# Mutating a minibinder against a Bacillaceae DUF1617 protein

The binder covered a largely helical surface of its target, a DUF1617 family protein from Bacillaceae. Hydrophobic side chains lay in the middle of this surface, with charged residues and loops around its edges.

Target sequence: MIVKIENKYLEQAIDLLFHLSLKGKKSRHRTKLIRKMSERLQEVDEQRVELAKEHAKKDEDGEPVKIDGGKRFDIEDQEAFNHDLKELYEEQLVLDGGDNQGMLKTIRDVLLNCDKEFSGQEAAVYDYLCDQFEGGEA

Starting binder, 85 residues: SDFFLEQLRDLLEEFREQRPDPGEVYFFMRMALFLFDEVAEEAEAAGDDEEEREAYEIASRLFHLSRIRRRERALGGGEEEEEQQ

Computed backbone of the complex, before any changes:
Amino acid sequence: MIVKIENKYLEQAIDLLFHLSLKGKKSRHRTKLIRKMSERLQEVDEQRVELAKEHAKKDEDGEPVKIDGGKRFDIEDQEAFNHDLKELYEEQLVLDGGDNQGMLKTIRDVLLNCDKEFSGQEAAVYDYLCDQFEGGEA
Amino acid sequence: SDFFLEQLRDLLEEFREQRPDPGEVYFFMRMALFLFDEVAEEAEAAGDDEEEREAYEIASRLFHLSRIRRRERALGGGEEEEEQQ
């Protein structure tokens, strides 16, 4: 079983999964999945910082220029940066079998049998996760 | 025992006191998950949902605070960040 989740859904997926009312094995497997997603989210945030530095204007010493009290990089070509960000967020976390097989099957069953009502963006994230966990069999 | 729940309470207070940088919040998220799992396992064995509910609320709070801290790192660009969560 292989499940693929685009980076752009990680934060919302974590939030959705954490708020599921689960016990026992289902709860332990849910938190194991959230841990893996959180590890990936950290990597993505680090890569976002590196992309921002690459696209930042450079000062006389070749260092990235910061603005807004050091909270932002002064981006030279915003469209190019946004394009690279889009590619980063479209990359996928790949969860394959091995030690994850039990977790992935458990969460697939949780998602497909979930009777919680989701609205708006939560519903879109839920539908996406269901598709990805069903597609893992194919 | 209340040991893991007490540690989870302490973790939330430590987050508030240290005000971790956006990159540091992932440590708090990982610890919150570990402590929540330990509390949830103990609560299931004891048949006591109240401790698990508190652990869930604290861990949920830590994830929310972590998200706010990560969004405070505005790295440039045209995307608008939501200021309230």

Helices 2 and 3 of the binder lay across the target's Ile14, Phe18, Thr31, Ile34 and Leu41, and the following loop reached toward the target's Arg48, Val49 and Arg72. All structures and outcomes described here were computed, and none was tested by experiment. Each mutant was built on the current lead and compared with it.

## Phenylalanine 36 to glutamine

The predicted effect of phenylalanine 36 to glutamine was much weaker binding. The ring, on helix 2, had rested against the target's Thr31, which glutamine only grazed. The binder's neighbouring Asp37 also lost its hydrogen bond and packing with that threonine, and its Glu52 let go of the target's Lys23. A flexible amide was probably a poor substitute for a broad nonpolar face, and the starting design remained the lead.

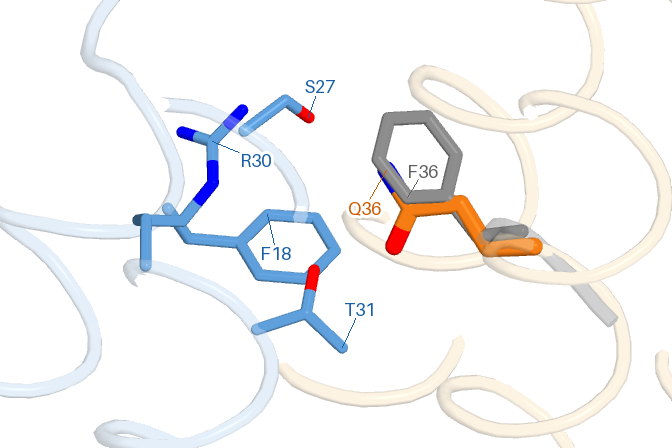
Phenylalanine 36 to glutamine near the target's Phe18, Ser27, Arg30 and Thr31, with the old side chain gray, the new one orange and target residues blue. The close-ups each come from a single predicted structure, whose polar contacts are dashed; some don't hold up in repeat predictions, and the text doesn't count them.

## Tyrosine 26 to phenylalanine

Tyrosine 26 to phenylalanine was predicted to enhance affinity. This helix 2 tyrosine had packed against the target's Leu41 and Gln42 and hydrogen-bonded to its Asp45; phenylalanine packed against all three. The binder's Arg70 now formed a salt bridge with Asp45 and touched Leu41, while its Asp37 paired with the target's Arg35. Removing the hydroxyl may have freed Asp45 for a charged partner while preserving the ring's fit. This mutant became the lead.

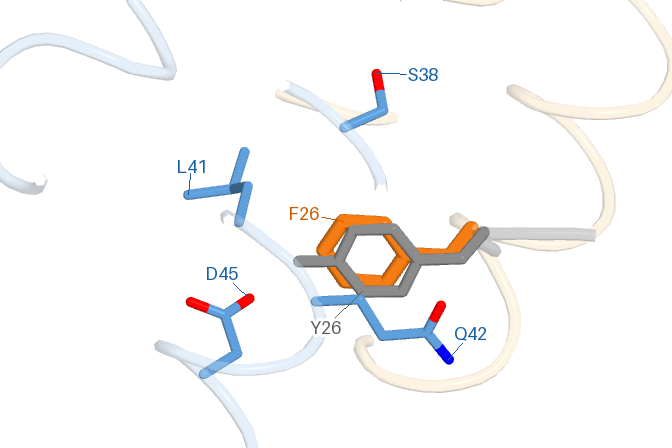
Tyrosine 26 to phenylalanine beside the target's Ser38, Leu41, Gln42 and Asp45.

## Alanine 74 to proline

The mutant carrying alanine 74 to proline fell far below the current lead in predicted affinity. In the loop after helix 3, alanine had only brushed the target's Lys71, and proline did little more with Lys71 and Arg72. The binder's adjacent Leu75, however, lost its packing on Arg72. Proline restricts the backbone and lacks an amide hydrogen, so it may have distorted the loop. It was dropped.

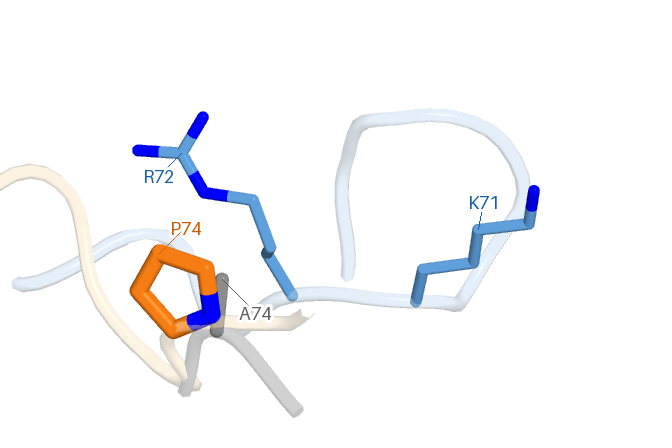
Alanine 74 to proline near the target's Lys71 and Arg72.

## Phenylalanine 28 to tyrosine and leucine 75 to valine

With phenylalanine 28 to tyrosine and leucine 75 to valine, modelled affinity rose. Position 28, on helix 2, made no lasting target contact with either ring. In the loop, leucine had touched the target's Val49, Lys71, Arg72 and Phe73, whereas valine packed on Arg48 and Ala52 and made a backbone-to-backbone hydrogen bond with Phe73. The binder's Arg73 gained a backbone hydrogen bond to the target's Arg48 and packing on Val49.

The smaller, branched side chain plausibly let the loop settle more closely, but neither mutation was tried alone, so the credit belonged to the pair. Both entered the lead.

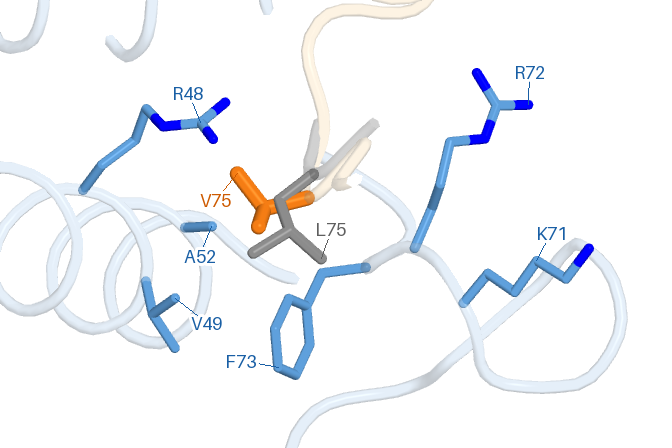
Leucine 75 to valine among the target's Arg48, Val49, Ala52, Lys71, Arg72 and Phe73.

## Glutamate 52 to leucine

When glutamate 52 to leucine was introduced, the computed verdict was essentially no change. The helix 3 glutamate had formed a salt bridge with the target's Lys23, which leucine scarcely reached. Nearby, the binder's Glu44 left the target's Arg28 for Lys23 and the Gly24 backbone, and its Phe36 replaced Leu33 against the target's Phe18. These exchanges may have balanced out, and the lead was unchanged.

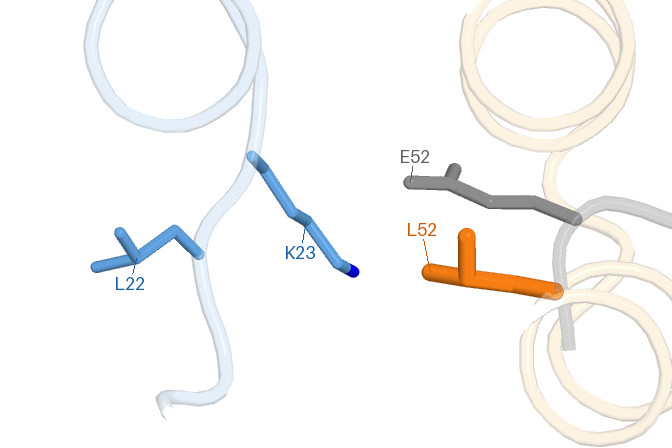
Glutamate 52 to leucine beside the target's Leu22 and Lys23.

## Glutamate 52 to serine

Glutamate 52 to serine was expected to make binding neither stronger nor weaker. The short side chain had no persistent target contact, so the bridge to the target's Lys23 vanished. The binder's Glu44 again lost the target's Arg28, and its Phe36 gained Phe18. Salt bridges at an interface rim compete with water and often contribute little, which would fit here. Glutamate was retained.

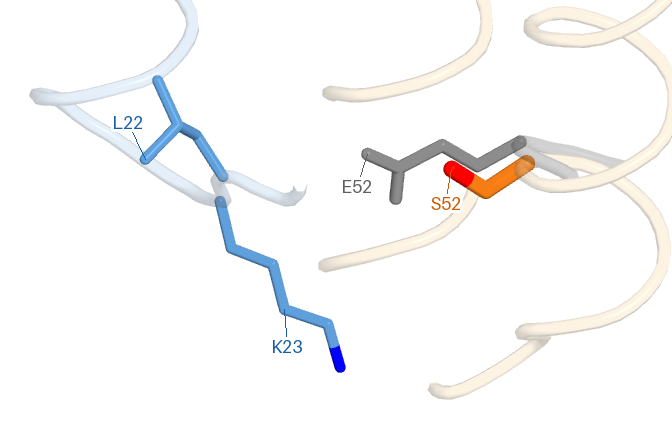
Glutamate 52 to serine near the target's Leu22 and Lys23.

## Arginine 30 to aspartate and alanine 74 to proline

Arginine 30 to aspartate together with alanine 74 to proline was predicted to reduce affinity. On helix 2, position 30 traded a hydrogen bond to the target's Gln42 for a salt bridge with Arg35, which the binder's Asp37 then lost. In the loop, alanine had packed on the target's Arg72; proline touched Lys71 instead, and the binder's Arg73 lost its backbone hydrogen bond to Arg48. The earlier result made proline the natural suspect, though the aspartate's share remained unknown. Neither was kept.

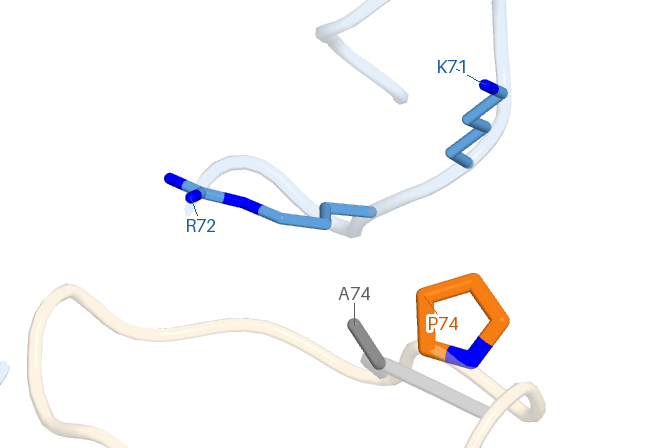
Alanine 74 to proline, from the double mutant, beside the target's Lys71 and Arg72.

## Phenylalanine 26 to leucine and tyrosine 56 to histidine

The mutant combining phenylalanine 26 to leucine and tyrosine 56 to histidine had far lower predicted affinity than the current lead. Leucine kept the target's Gln42 but lost Leu41 and Asp45. Histidine, on helix 3, preserved tyrosine's packing on the target's Phe18 and His19 and added a hydrogen bond to the Phe18 backbone. The binder's Phe63 also came off the target's Ile34. Poorer hydrophobic packing seemed a reasonable explanation, although either mutation could have contributed, and both were discarded.

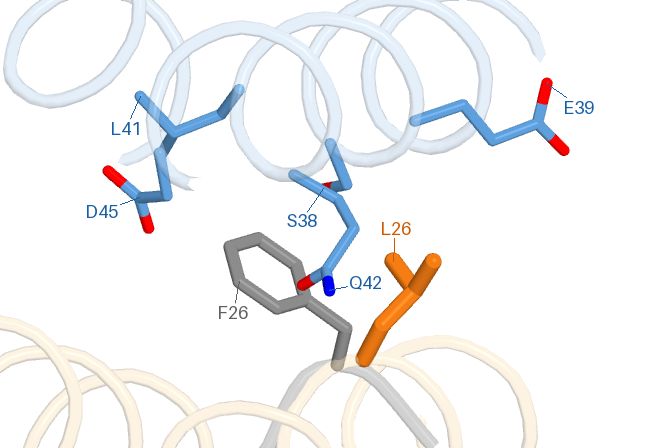
Phenylalanine 26 to leucine near the target's Ser38, Glu39, Leu41, Gln42 and Asp45.

## Glutamate 52 to aspartate

With glutamate 52 to aspartate, modelled affinity stayed about where it was. Aspartate kept the charge but, being one carbon shorter, hardly touched the target's Lys23. Leucine, serine and aspartate had now all given up that salt bridge without evident cost, suggesting that it was dispensable. The lead stood.

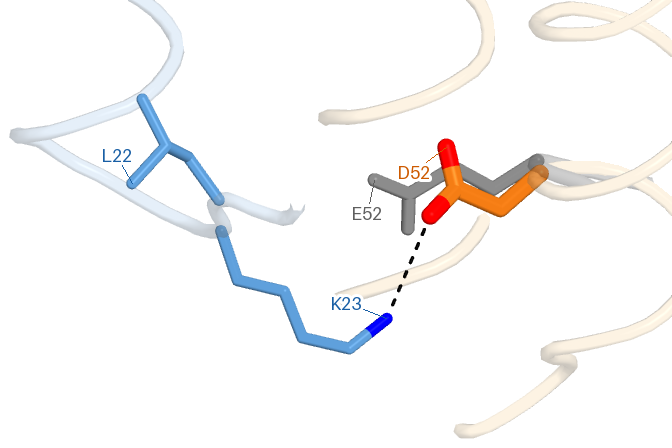
Glutamate 52 to aspartate next to the target's Leu22 and Lys23.

## Phenylalanine 34 to alanine

Introducing phenylalanine 34 to alanine brought no appreciable change in predicted binding. This helix 2 ring had only skimmed the target's Arg35, and alanine made no consistent contact. Unlike the binder's Phe36, it apparently sat outside the working interface, so its bulk mattered little. The mutation was not carried forward.

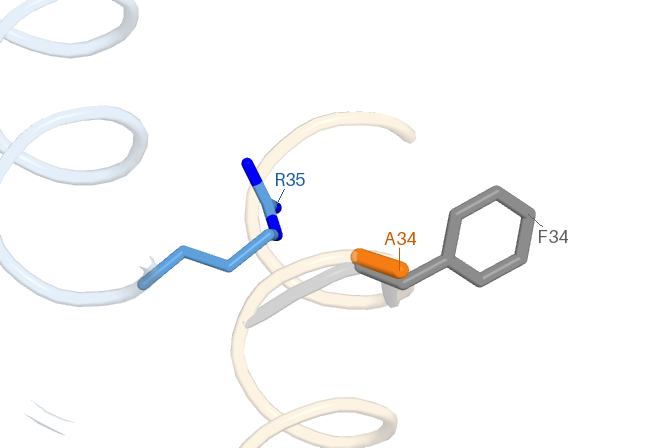
Phenylalanine 34 to alanine near the target's Arg35.

## Arginine 67 to lysine and glutamate 81 to lysine

The computed effect of arginine 67 to lysine with glutamate 81 to lysine was binding of much the same strength. Lysine 67, on helix 3, reproduced arginine's packing on the target's Glu11 and salt bridge with Asp15, as a long positive side chain might. Reversing the charge at position 81, on helix 4, removed a salt bridge to the target's Arg48. That bridge appeared expendable, unless the two mutations offset each other. Neither was adopted.

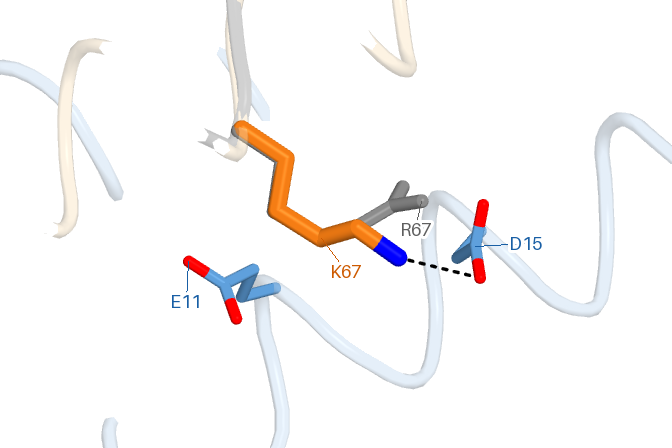
Arginine 67 to lysine beside the target's Glu11 and Asp15.

## Phenylalanine 26 to isoleucine

Phenylalanine 26 to isoleucine was predicted to reduce affinity sharply. Isoleucine still touched the target's Leu41, Gln42 and Asp45, so its own contacts did not explain the drop. Farther along helix 2, however, the binder's Phe36 left the target's Thr31 for Phe18, and its Asp37 lost the hydrogen bond to Thr31. A flat ring may seat this helix in a way that a branched aliphatic side chain cannot. Phenylalanine stayed.

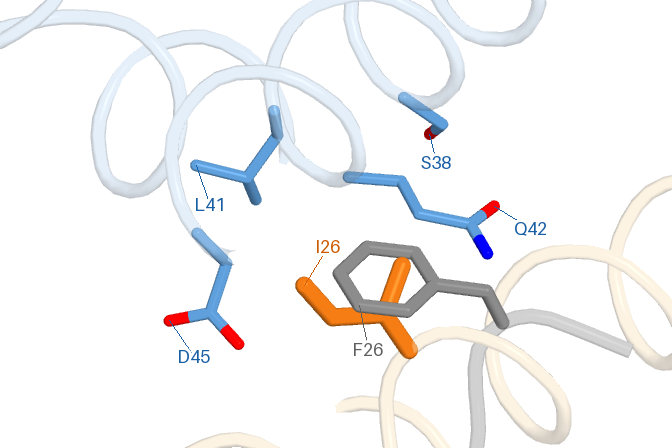
Phenylalanine 26 to isoleucine beside the target's Ser38, Leu41, Gln42 and Asp45.

## Valine 75 to lysine and glycine 78 to threonine

The mutant with valine 75 to lysine and glycine 78 to threonine dropped far below the current lead in computed affinity. The binder shifted on the target, and lysine kept neither valine's packing on the target's Arg48 and Ala52 nor its backbone bond to Phe73. Threonine, on helix 4, lost glycine's faint contacts with the target's Arg72 and Gln78. A positive charge probably suited this basic patch poorly, but replacing a flexible glycine could also have mattered. Both were dropped.

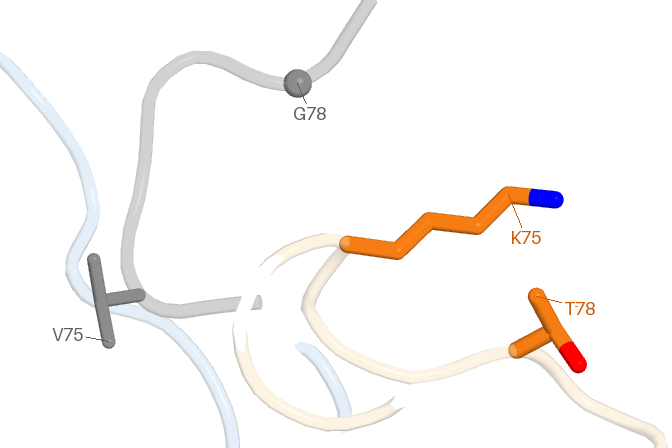
Valine 75 to lysine and glycine 78 to threonine, with the earlier binder superimposed on the mutant and no target residue near enough to draw.

## Phenylalanine 26 to glutamine and arginine 73 to phenylalanine

With phenylalanine 26 to glutamine and arginine 73 to phenylalanine, predicted affinity fell steeply. The binder could not be placed reliably on the target, so no new contacts could be interpreted. The original residues had engaged the target's Leu41, Gln42 and Asp45, and its Arg48 and Val49, respectively. Losing the ring at position 26 fitted the earlier pattern, though the loop mutation could not be cleared. The lead was unchanged.

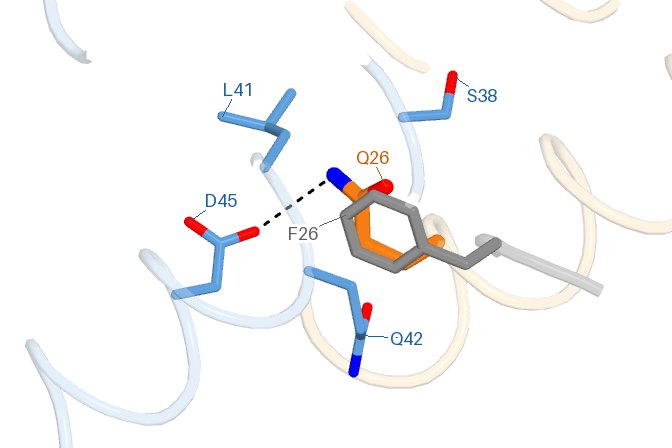
Phenylalanine 26 to glutamine, drawn with the target's Ser38, Leu41, Gln42 and Asp45.

## Alanine 74 to glutamine

When alanine 74 to glutamine was introduced, predicted binding hardly moved. Glutamine packed on the target's Arg72 as alanine had, although the binder's Arg73 lost contact with Val49. Room for this larger side chain suggested that proline's problem had been its backbone rather than its size. Alanine was retained.

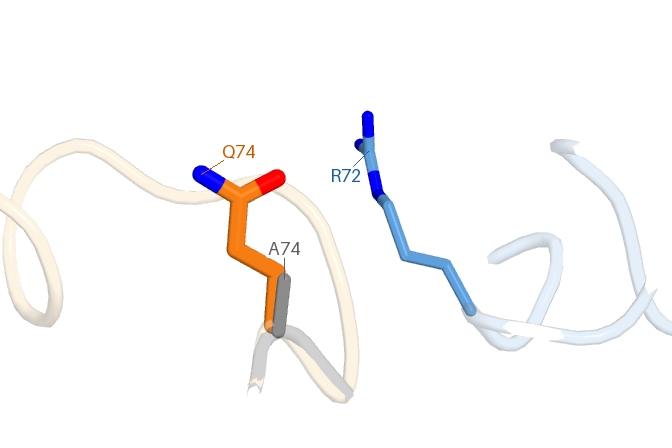
Alanine 74 to glutamine beside the target's Arg72.

## Arginine 73 to glutamate and glutamate 81 to aspartate

Arginine 73 to glutamate with glutamate 81 to aspartate was expected to leave binding about the same. Position 73 lost its packing on the target's Val49 but kept the hydrogen bond to Arg48, which used the binder's backbone and so could survive a charge reversal. Aspartate 81 preserved the salt bridge to Arg48, while the binder's Arg30 lost its hydrogen bond to the target's Gln42. Neither mutation was kept.

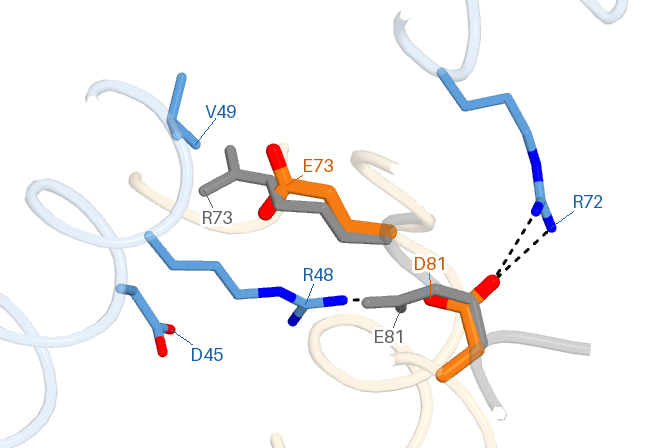
Arginine 73 to glutamate and glutamate 81 to aspartate near the target's Asp45, Arg48, Val49 and Arg72.

## What the target wanted from a binder

The best design carried tyrosine 26 to phenylalanine, phenylalanine 28 to tyrosine and leucine 75 to valine. Its interface was modelled with confidence, and it was predicted to bind far better than the start.

Final binder: SDFFLEQLRDLLEEFREQRPDPGEVFFYMRMALFLFDEVAEEAEAAGDDEEEREAYEIASRLFHLSRIRRRERAVGGGEEEEEQQ

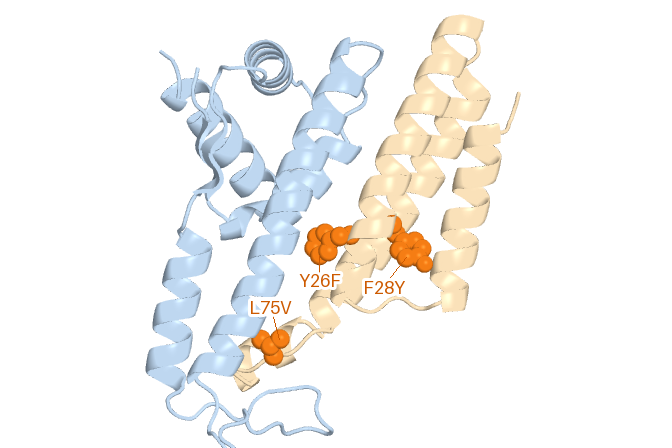
The final complex, with the target pale blue, the binder pale orange and side chains that differ from the start as orange spheres.

The predictions favored an aromatic ring at binder position 26, preferably phenylalanine, against the target's Leu41, Gln42 and Asp45, and Phe36 against the target's Thr31. Between and beside these, the binder's Leu33, Tyr56, Ala59 and Phe63 covered the patch around the target's Phe18 and Ile34, while its Arg67, Arg70 and Arg71 met the target's acidic Glu11, Asp15 and Asp45. None of those was mutated alone. In the binder's loop, the predictions favored a compact hydrophobic valine at 75, tested only alongside Tyr28, and a backbone free to hydrogen-bond with the target's Arg48 and Phe73.

Binder positions 34 and 52 looked permissive, as did 73 and 81 in some paired mutants. The changes to avoid, by these predictions, were losing the ring at 26, glutamine at 36, proline at 74, and lysine at 75 combined with threonine at 78.